# Fitting a nanobody to the strands and loops of a DUF1659 protein

Exposed strands pose a chemical problem for a binder. Greasy side chains sit among amides, charges and backbone groups, so covering the former risks taking water from the latter without offering a hydrogen bond in return. The target here was a DUF1659 domain-containing protein from Bacillales, possibly a single domain of it, and the binder was a 118-residue nanobody.

Target sequence: MAQAVLTGSKLRLVFQVGMDEEGKPILKSKTFNNIKMESTTDQLFQAATAISSLTNGMLNNLERNDSSEILAE

Starting nanobody: QVQLVEYGGGSVQAGGYLRLSCVASGSISSFAAVGWYRQAPGKERELVASINRFYQIKYADSVKGRFTISRDNAKNTVYLQMNSLKPEDTAVYYCAAFASPYDNKAYWGQGTQVTVSS

Backbone model:
Amino acid sequence: MAQAVLTGSKLRLVFQVGMDEEGKPILKSKTFNNIKMESTTDQLFQAATAISSLTNGMLNNLERNDSSEILAE
Amino acid sequence: QVQLVEYGGGSVQAGGYLRLSCVASGSISSFAAVGWYRQAPGKERELVASINRFYQIKYADSVKGRFTISRDNAKNTVYLQMNSLKPEDTAVYYCAAFASPYDNKAYWGQGTQVTVSS
């Protein structure tokens, strides 16, 4: 039976940093590669909250992207 | 497709208070952010207060300590409590809702006039 093994994690923060002339949000993203794979969603949320407090932008989205290898059991 | 309607605008004397409401025709809990913007004659539209789906709040420096944004997801409503109003707060106030980055849609109300006389 095949198994999935987590091999990498990334955290992507998207901030609204302004508004264009049409009234749509201007978005900026920052990605942190090589996030510890054992990190919990609570830890990642706390980290994102801390980073948000250091910037004038408004956190628009927070994503965790995981990569896995598929192996035979 | 979400419609936003502002309530609570009007005229007050300096030092007074008003409370604005923005009622959405649908759920606001899924929007990336909802908030209040204002535009005075001859000026660009500016952020007043915004609250995101993580309940993080940003205020313009000119309103910090005087204005309070809040939301009630059960009523699909966003509030702006405006205290210690100044003539410089005179503007049309707009409610806005911004979708997730994957949708990048913005929804705006028609605006409500707030006038603060000295």
């Amino acid at each position: 039976m095949a198994q999935a093994v987590l091999t990498g994690s990334k955290l992507r923060l998207v901030f609204q940093v302004g508004m264009d002339e049409e009234g749509k949000p201007i978005l900026k993203s920052k990605t942190f590669n090589n996030i510890k794979m054992e990190s919990t969603t609570d830890q990642l949320f706390q980290a994102a909250t801390a980073i948000s407090s250091l910037t004038n932008g408004m956190l628009n989205n927070l994503e965790r992207n995981d990569s896995s290898e598929i192996l035979a059991e | 497709q979400v419609q936003l309607v502002e309530y609570g605008g009007g005229s007050v004397q300096a030092g007074g208070y008003l409370r604005l409401s923005c009622v959405a025709s649908g759920s606001i809990s899924s929007f990336a952010a909802v908030g209040w913007y204002r535009q005075a004659p001859g000026k660009e539209r500016e952020l007043v207060a915004s609250i995101n789906r993580f309940y993080q709040i940003k205020y313009a420096d000119s309103v910090k300590g005087r204005f309070t944004i809040s939301r009630d997801n059960a009523k699909n409503t966003v509030y702006l409590q405006m205290n210690s109003l100044k003539p410089e707060d005179t503007a049309v106030y707009y409610c806005a809702a911004f979708a997730s980055p994957y949708d990048n849609k913005a929804y705006w109300g028609q605006g409500t006039q707030v006038t603060v006389s000295s």

All structures and outcomes here are model predictions, and experiments might show different effects on binding. Residues are numbered sequentially along each chain, not by an antibody scheme. Every replacement was made in the nanobody, and each trial was compared with the parent, the best design up to that point.

## CDR3 and the target's hairpin

The first trial, A106→W in CDR3, was predicted to destabilize the complex severely. Alanine had rested against target K24, whereas the tryptophan variant could not be placed with confidence. The large ring may have lacked room.

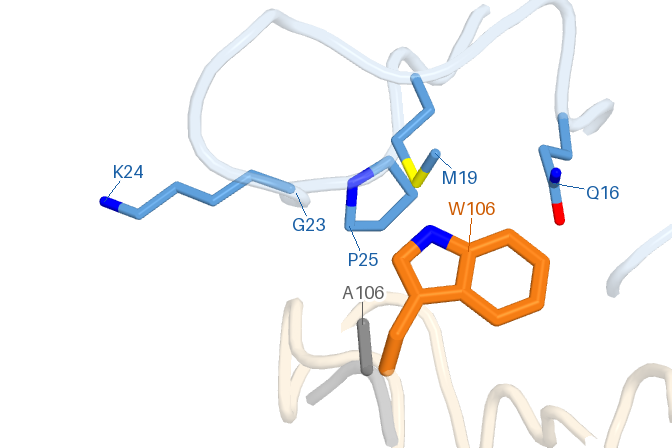
A106→W near target M19, K24 and P25, with the old side chain gray, the new one orange and target residues blue. Here and below, any dashes link polar atoms that lie close in one sampled model; some don't hold up in repeat predictions, and the text doesn't count them.

With F98→G, also in CDR3, the modelled interaction got much weaker. The phenyl ring had covered target Q16 and P25, and no reliable pose emerged without it. Glycine offers no side chain and loosens the backbone, either of which could have mattered.

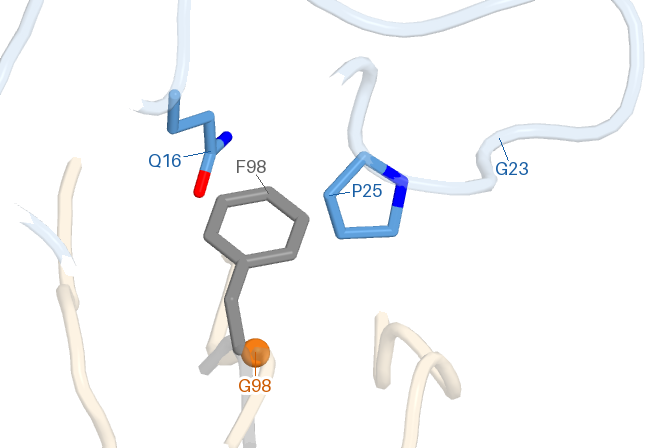
F98→G beside target Q16, G23 and P25.

## Around target M58, L59 and N60

F54→R/S100→T underperformed in silico. In CDR2, F54 had lain against target F45, L59 and N61, while S100 in CDR3 only grazed target N60. The variant's pose was uncertain. Putting a charge on a largely hydrophobic patch is a plausible cause, though the threonine was not tested alone.

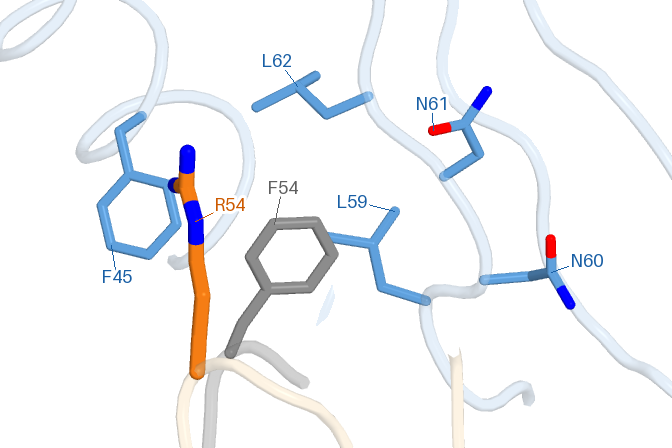
F54→R near target F45, L59 and N61, with the variant laid onto the parent's pose.

S50→K/P101→M was predicted to be tolerated, with no clear gain. Lysine in CDR2 made fuller contact with target M58. Methionine in CDR3 kept proline's contact with target N61, reached R12 and V14, and bonded through its backbone to N60. However, binder Q56 and W108 lost their hydrogen bonds to target T49 and G23, perhaps cancelling the gains.

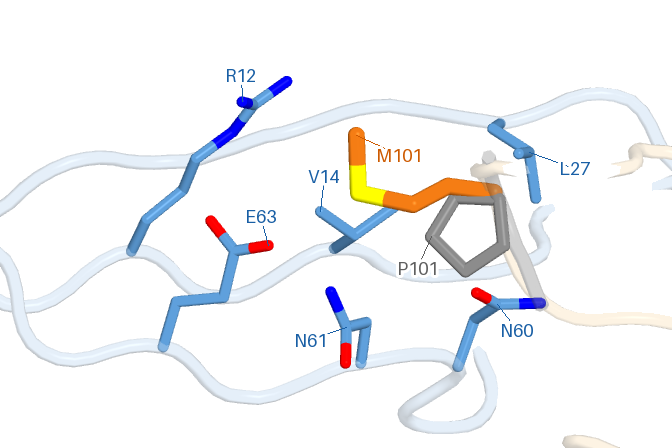
P101→M among target R12, V14, N60 and N61.

S50→M/A99→T was predicted to stabilize the complex and became the parent. Where serine had only brushed target M58, methionine lay against both M58 and Q16, as suits a flexible, nonpolar chain. T99 in CDR3 gained a backbone hydrogen bond to target N60, and binder P101 now reached target V14 and L27. Either replacement could have supplied the benefit.

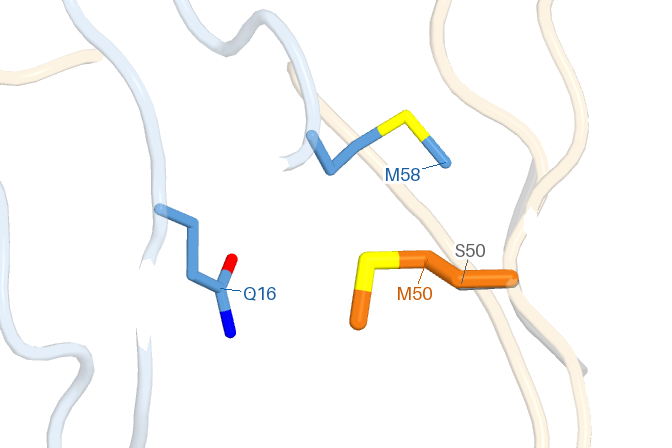
S50→M next to target Q16 and M58.

For N52→G/F54→W/Y102→D, the prediction was heavily damaging. Glycine gave up the hydrogen bond from N52 in CDR2 to the backbone of target L59, and most of its contact with M58. In CDR3, aspartate replaced a hydrogen bond to target E63 with a nearby like charge. Tryptophan touched more of the target than phenylalanine had, but any benefit was apparently swamped.

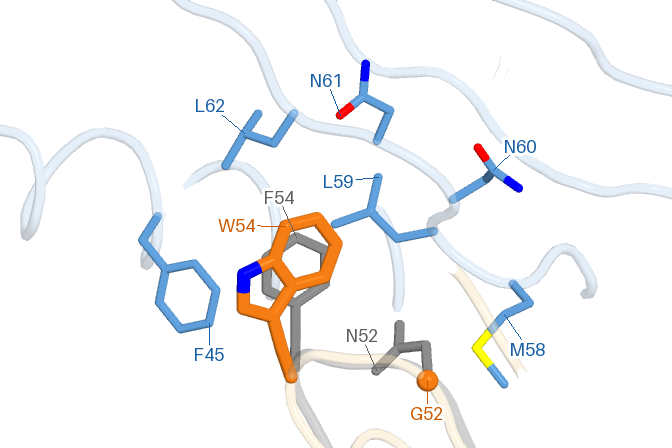
F54→W and N52→G along target F45, M58, L59 and N60.

The modelled interaction got weaker with R53→Y/P101→L. R53 in CDR2 had hydrogen-bonded to target N61 and the backbone of N60, while tyrosine found no lasting partner. Leucine retained proline's contacts with target V14 and L27 and made a backbone bond to N60, but lost N61. The loosening around N61 may have been the cost.

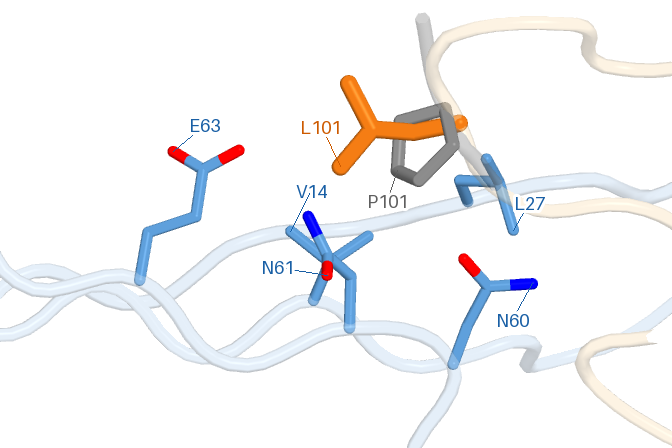
P101→L facing target V14, L27, N60 and N61.

A33→V/N52→L/F54→L underperformed by a wide margin in silico. The pose shifted, with V33 in CDR1 meeting target P25 and L27. L52 could not make asparagine's side-chain bond to target L59, and L54 left target F45, though it gained a backbone bond to N60. Binder M50 also lost target M58. Extra hydrophobicity seemed a poor substitute for the original fit.

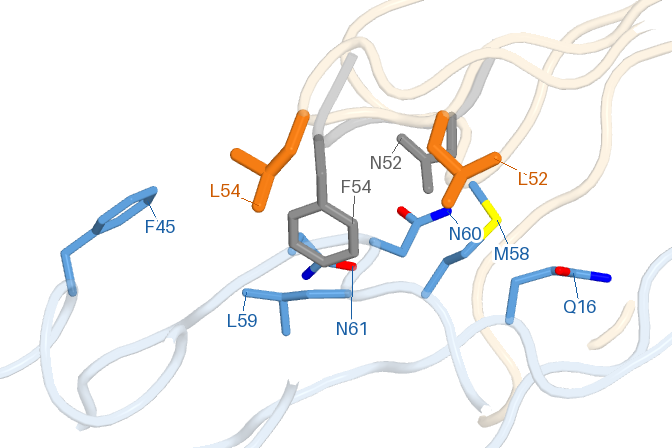
F54→L and N52→L near target F45, M58, L59 and N60, with the parent laid onto the new pose.

## The polar rim

K58→N/Y102→H was predicted to be damaging. The long lysine in CDR2 had reached the backbone of target T55 and lain along N56 and M58; asparagine kept only M58. Histidine preserved the hydrogen bond to target E63 but not tyrosine's snug contact with it. Both shorter side chains covered less surface, which may explain the decline.

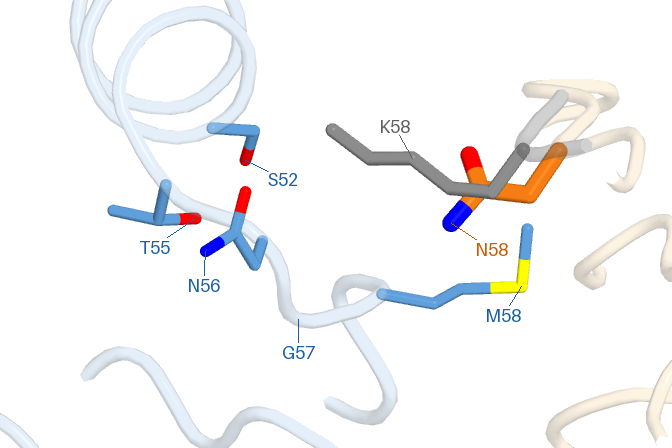
K58→N beside target T55, N56 and M58.

## The center, from target Q16 to F45

M50→S/I57→T was predicted to destabilize the complex. Returning to serine surrendered methionine's contact with target Q16 and most of that with M58. Position 57 in CDR2 only skimmed target M58 with either residue, so the missing methionine was the likelier cause.

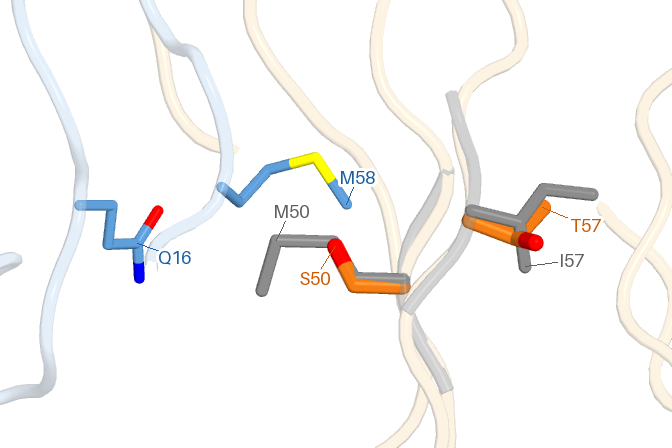
M50→S and I57→T near target Q16 and M58.

A33→I, on its own, outperformed the parent in silico and was carried forward. Alanine had scarcely reached target M58, whereas isoleucine nestled against Q16, M58 and N60, probably filling a gap. The gain came even though binder M50 lost target Q16 and binder R53 lost its bonds to N60 and N61, suggesting that those bonds were dispensable here.

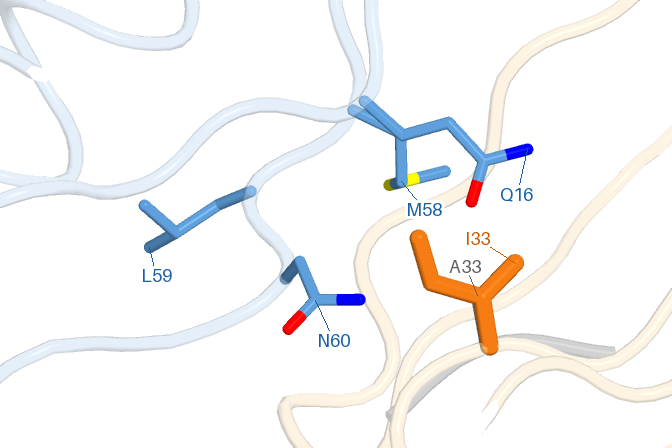
A33→I among target Q16, M58 and N60.

F54→Y/Q56→H left the modelled interaction about as strong as before. Tyrosine kept the ring contacts with target F45 and L59 and added a hydrogen bond to the backbone of L62. Histidine in CDR2 bonded to target T49, which glutamine only grazed in this parent. New hydrogen bonds must pay for displaced water, which may be why the parent was not displaced.

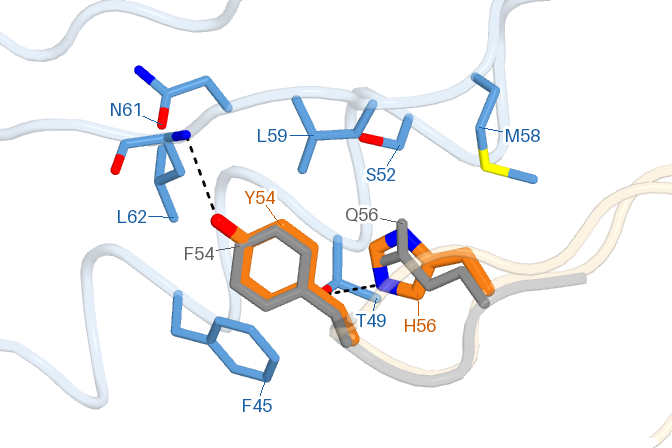
F54→Y and Q56→H near target F45, T49, L59 and L62.

F54→Y/F98→V/S100→N was predicted to be advantageous and became the parent. Y54 stayed against target F45 and L59, and N100, like serine, hardly met target N60. Valine kept target P25 but let go of Q16 and M19. Meanwhile, nanobody framework residues Y37 and R45 gained hydrogen bonds to target Q16 and the backbone of D20. Valine may have made room while retaining a contact that glycine could not offer, although no replacement here was isolated.

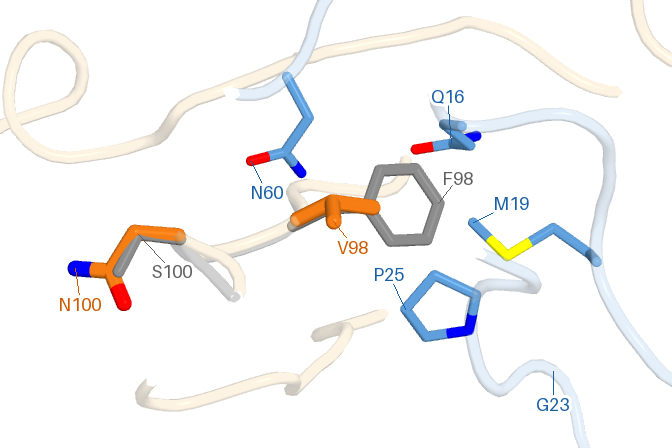
F98→V and S100→N with target Q16, M19, P25 and N60.

## CDR2 and CDR3 along the target's strands

N52→S/I57→V/N104→H made the modelled interaction far weaker. Serine still touched target M58 but did not bond to the backbone of L59, presumably being too short. Position 57 and CDR3 position 104 remained peripheral. Binder Y37 and Q56 also lost their bonds to target Q16 and T49.

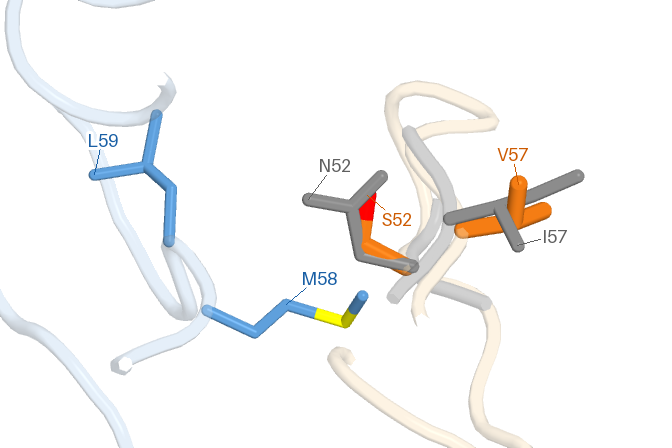
N52→S and I57→V beside target M58 and L59.

T99→W/P101→F/Y102→E fell short of the parent in silico. Tryptophan kept the backbone bond to target N60, which needs no particular side chain. Phenylalanine held target V14 and traded N61 for R12. Glutamate lost tyrosine's hold on target E63, as might be expected between two acids.

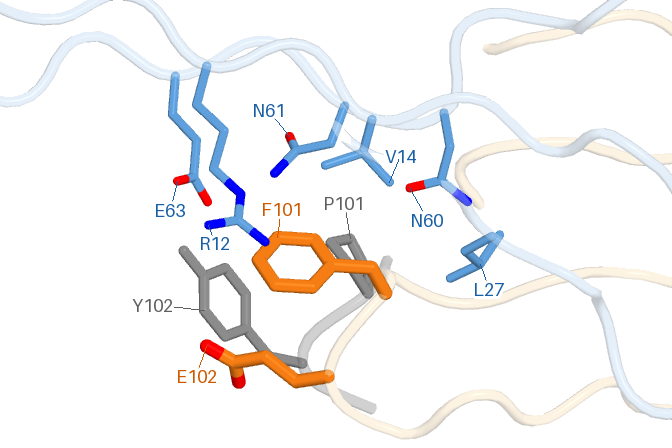
P101→F and Y102→E near target R12, V14, N61 and E63.

The lone replacement N52→Y was predicted to be highly damaging. Asparagine had sat against target M58 while bonding to the L59 backbone, and with tyrosine no trustworthy pose was found. Together with the glycine, leucine and serine variants, this suggested a site needing both asparagine's size and its hydrogen bonding.

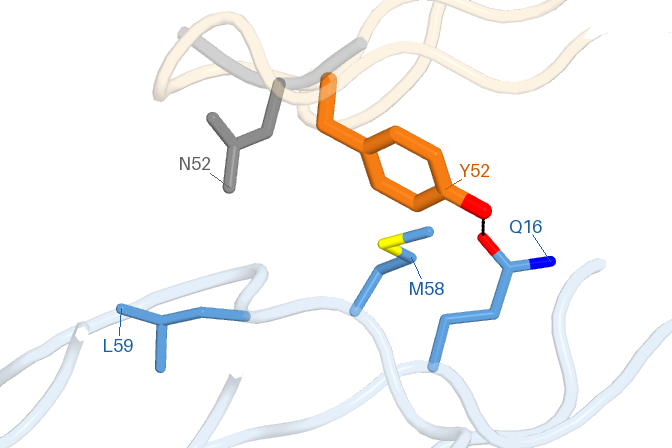
N52→Y next to target Q16, M58 and L59.

Y54→N/N104→G was predicted to destabilize the complex. Asparagine retained target F45 but lost L59, probably covering that greasy patch less well than a ring. Glycine removed only glancing contacts with target K24 and L27, though it may also have loosened CDR3.

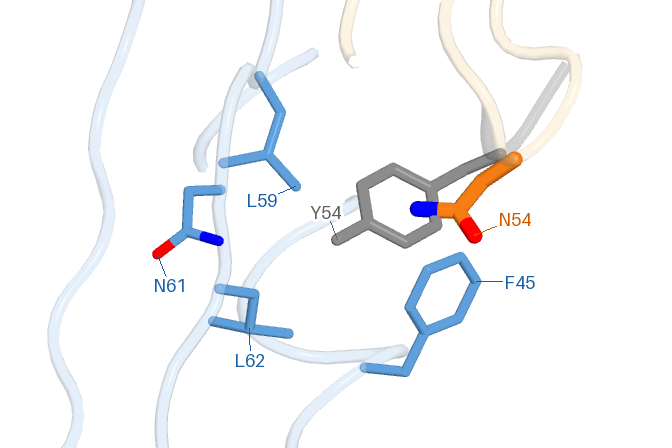
Y54→N near target F45 and L59.

With I33→Y/Y54→S, the modelled interaction weakened sharply. Isoleucine had fitted against target Q16, M58 and N60, and Y54 against F45 and L59, but the variant had no dependable pose. Crowding at 33, lost coverage at 54, or both could have been responsible.

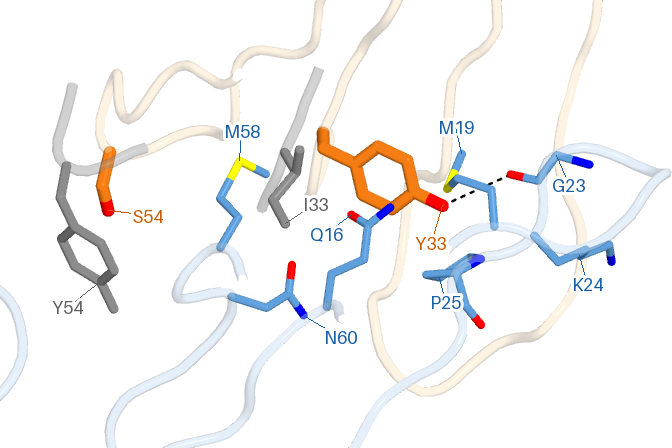
I33→Y and Y54→S with target Q16, P25, M58 and N60.

## What this target wants

The best design carried A33→I/S50→M/F54→Y/F98→V/A99→T/S100→N. It far outperformed the starting nanobody in silico, and its interface was predicted with confidence.

Final nanobody: QVQLVEYGGGSVQAGGYLRLSCVASGSISSFAIVGWYRQAPGKERELVAMINRYYQIKYADSVKGRFTISRDNAKNTVYLQMNSLKPEDTAVYYCAAVTNPYDNKAYWGQGTQVTVSS

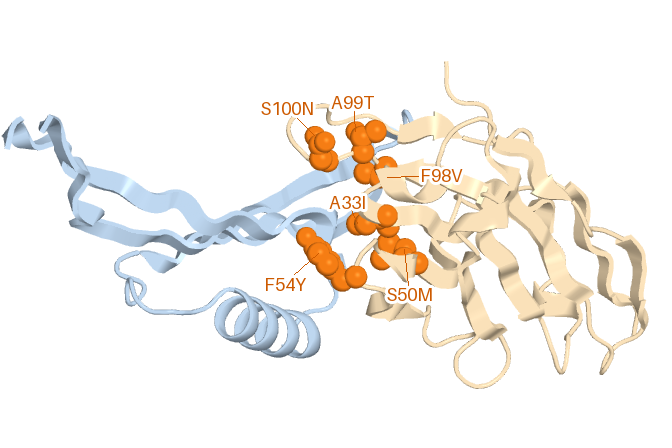
The whole final complex, with the target pale blue, the nanobody pale orange and side chains that differ from the start as orange spheres.

The predictions favored medium-sized hydrophobic side chains around target M58: isoleucine at binder position 33, the only gain traced to a single replacement, and methionine at 50. They favored asparagine at 52, bonded to the target's L59 backbone, and phenylalanine or tyrosine at 54, covering target F45 and L59.

Evidence at the rim came from combined replacements, but supported a long lysine at binder position 58 reaching target T55, tyrosine at 102 meeting target E63, and valine at 98 against target P25. The nanobody's framework also took part, with Y37, R45 and W108 holding the target's stretch from Q16 to G23.

The predictions argued against large rings at binder positions 52 and 106, and possibly 33, as well as glycine at 98, small or charged residues at 54, and acids facing target E63. Additional contacts alone did not ensure stronger predicted binding, so the favored approach was to fill gaps while preserving the bonds to the target's backbone at L59 and T55.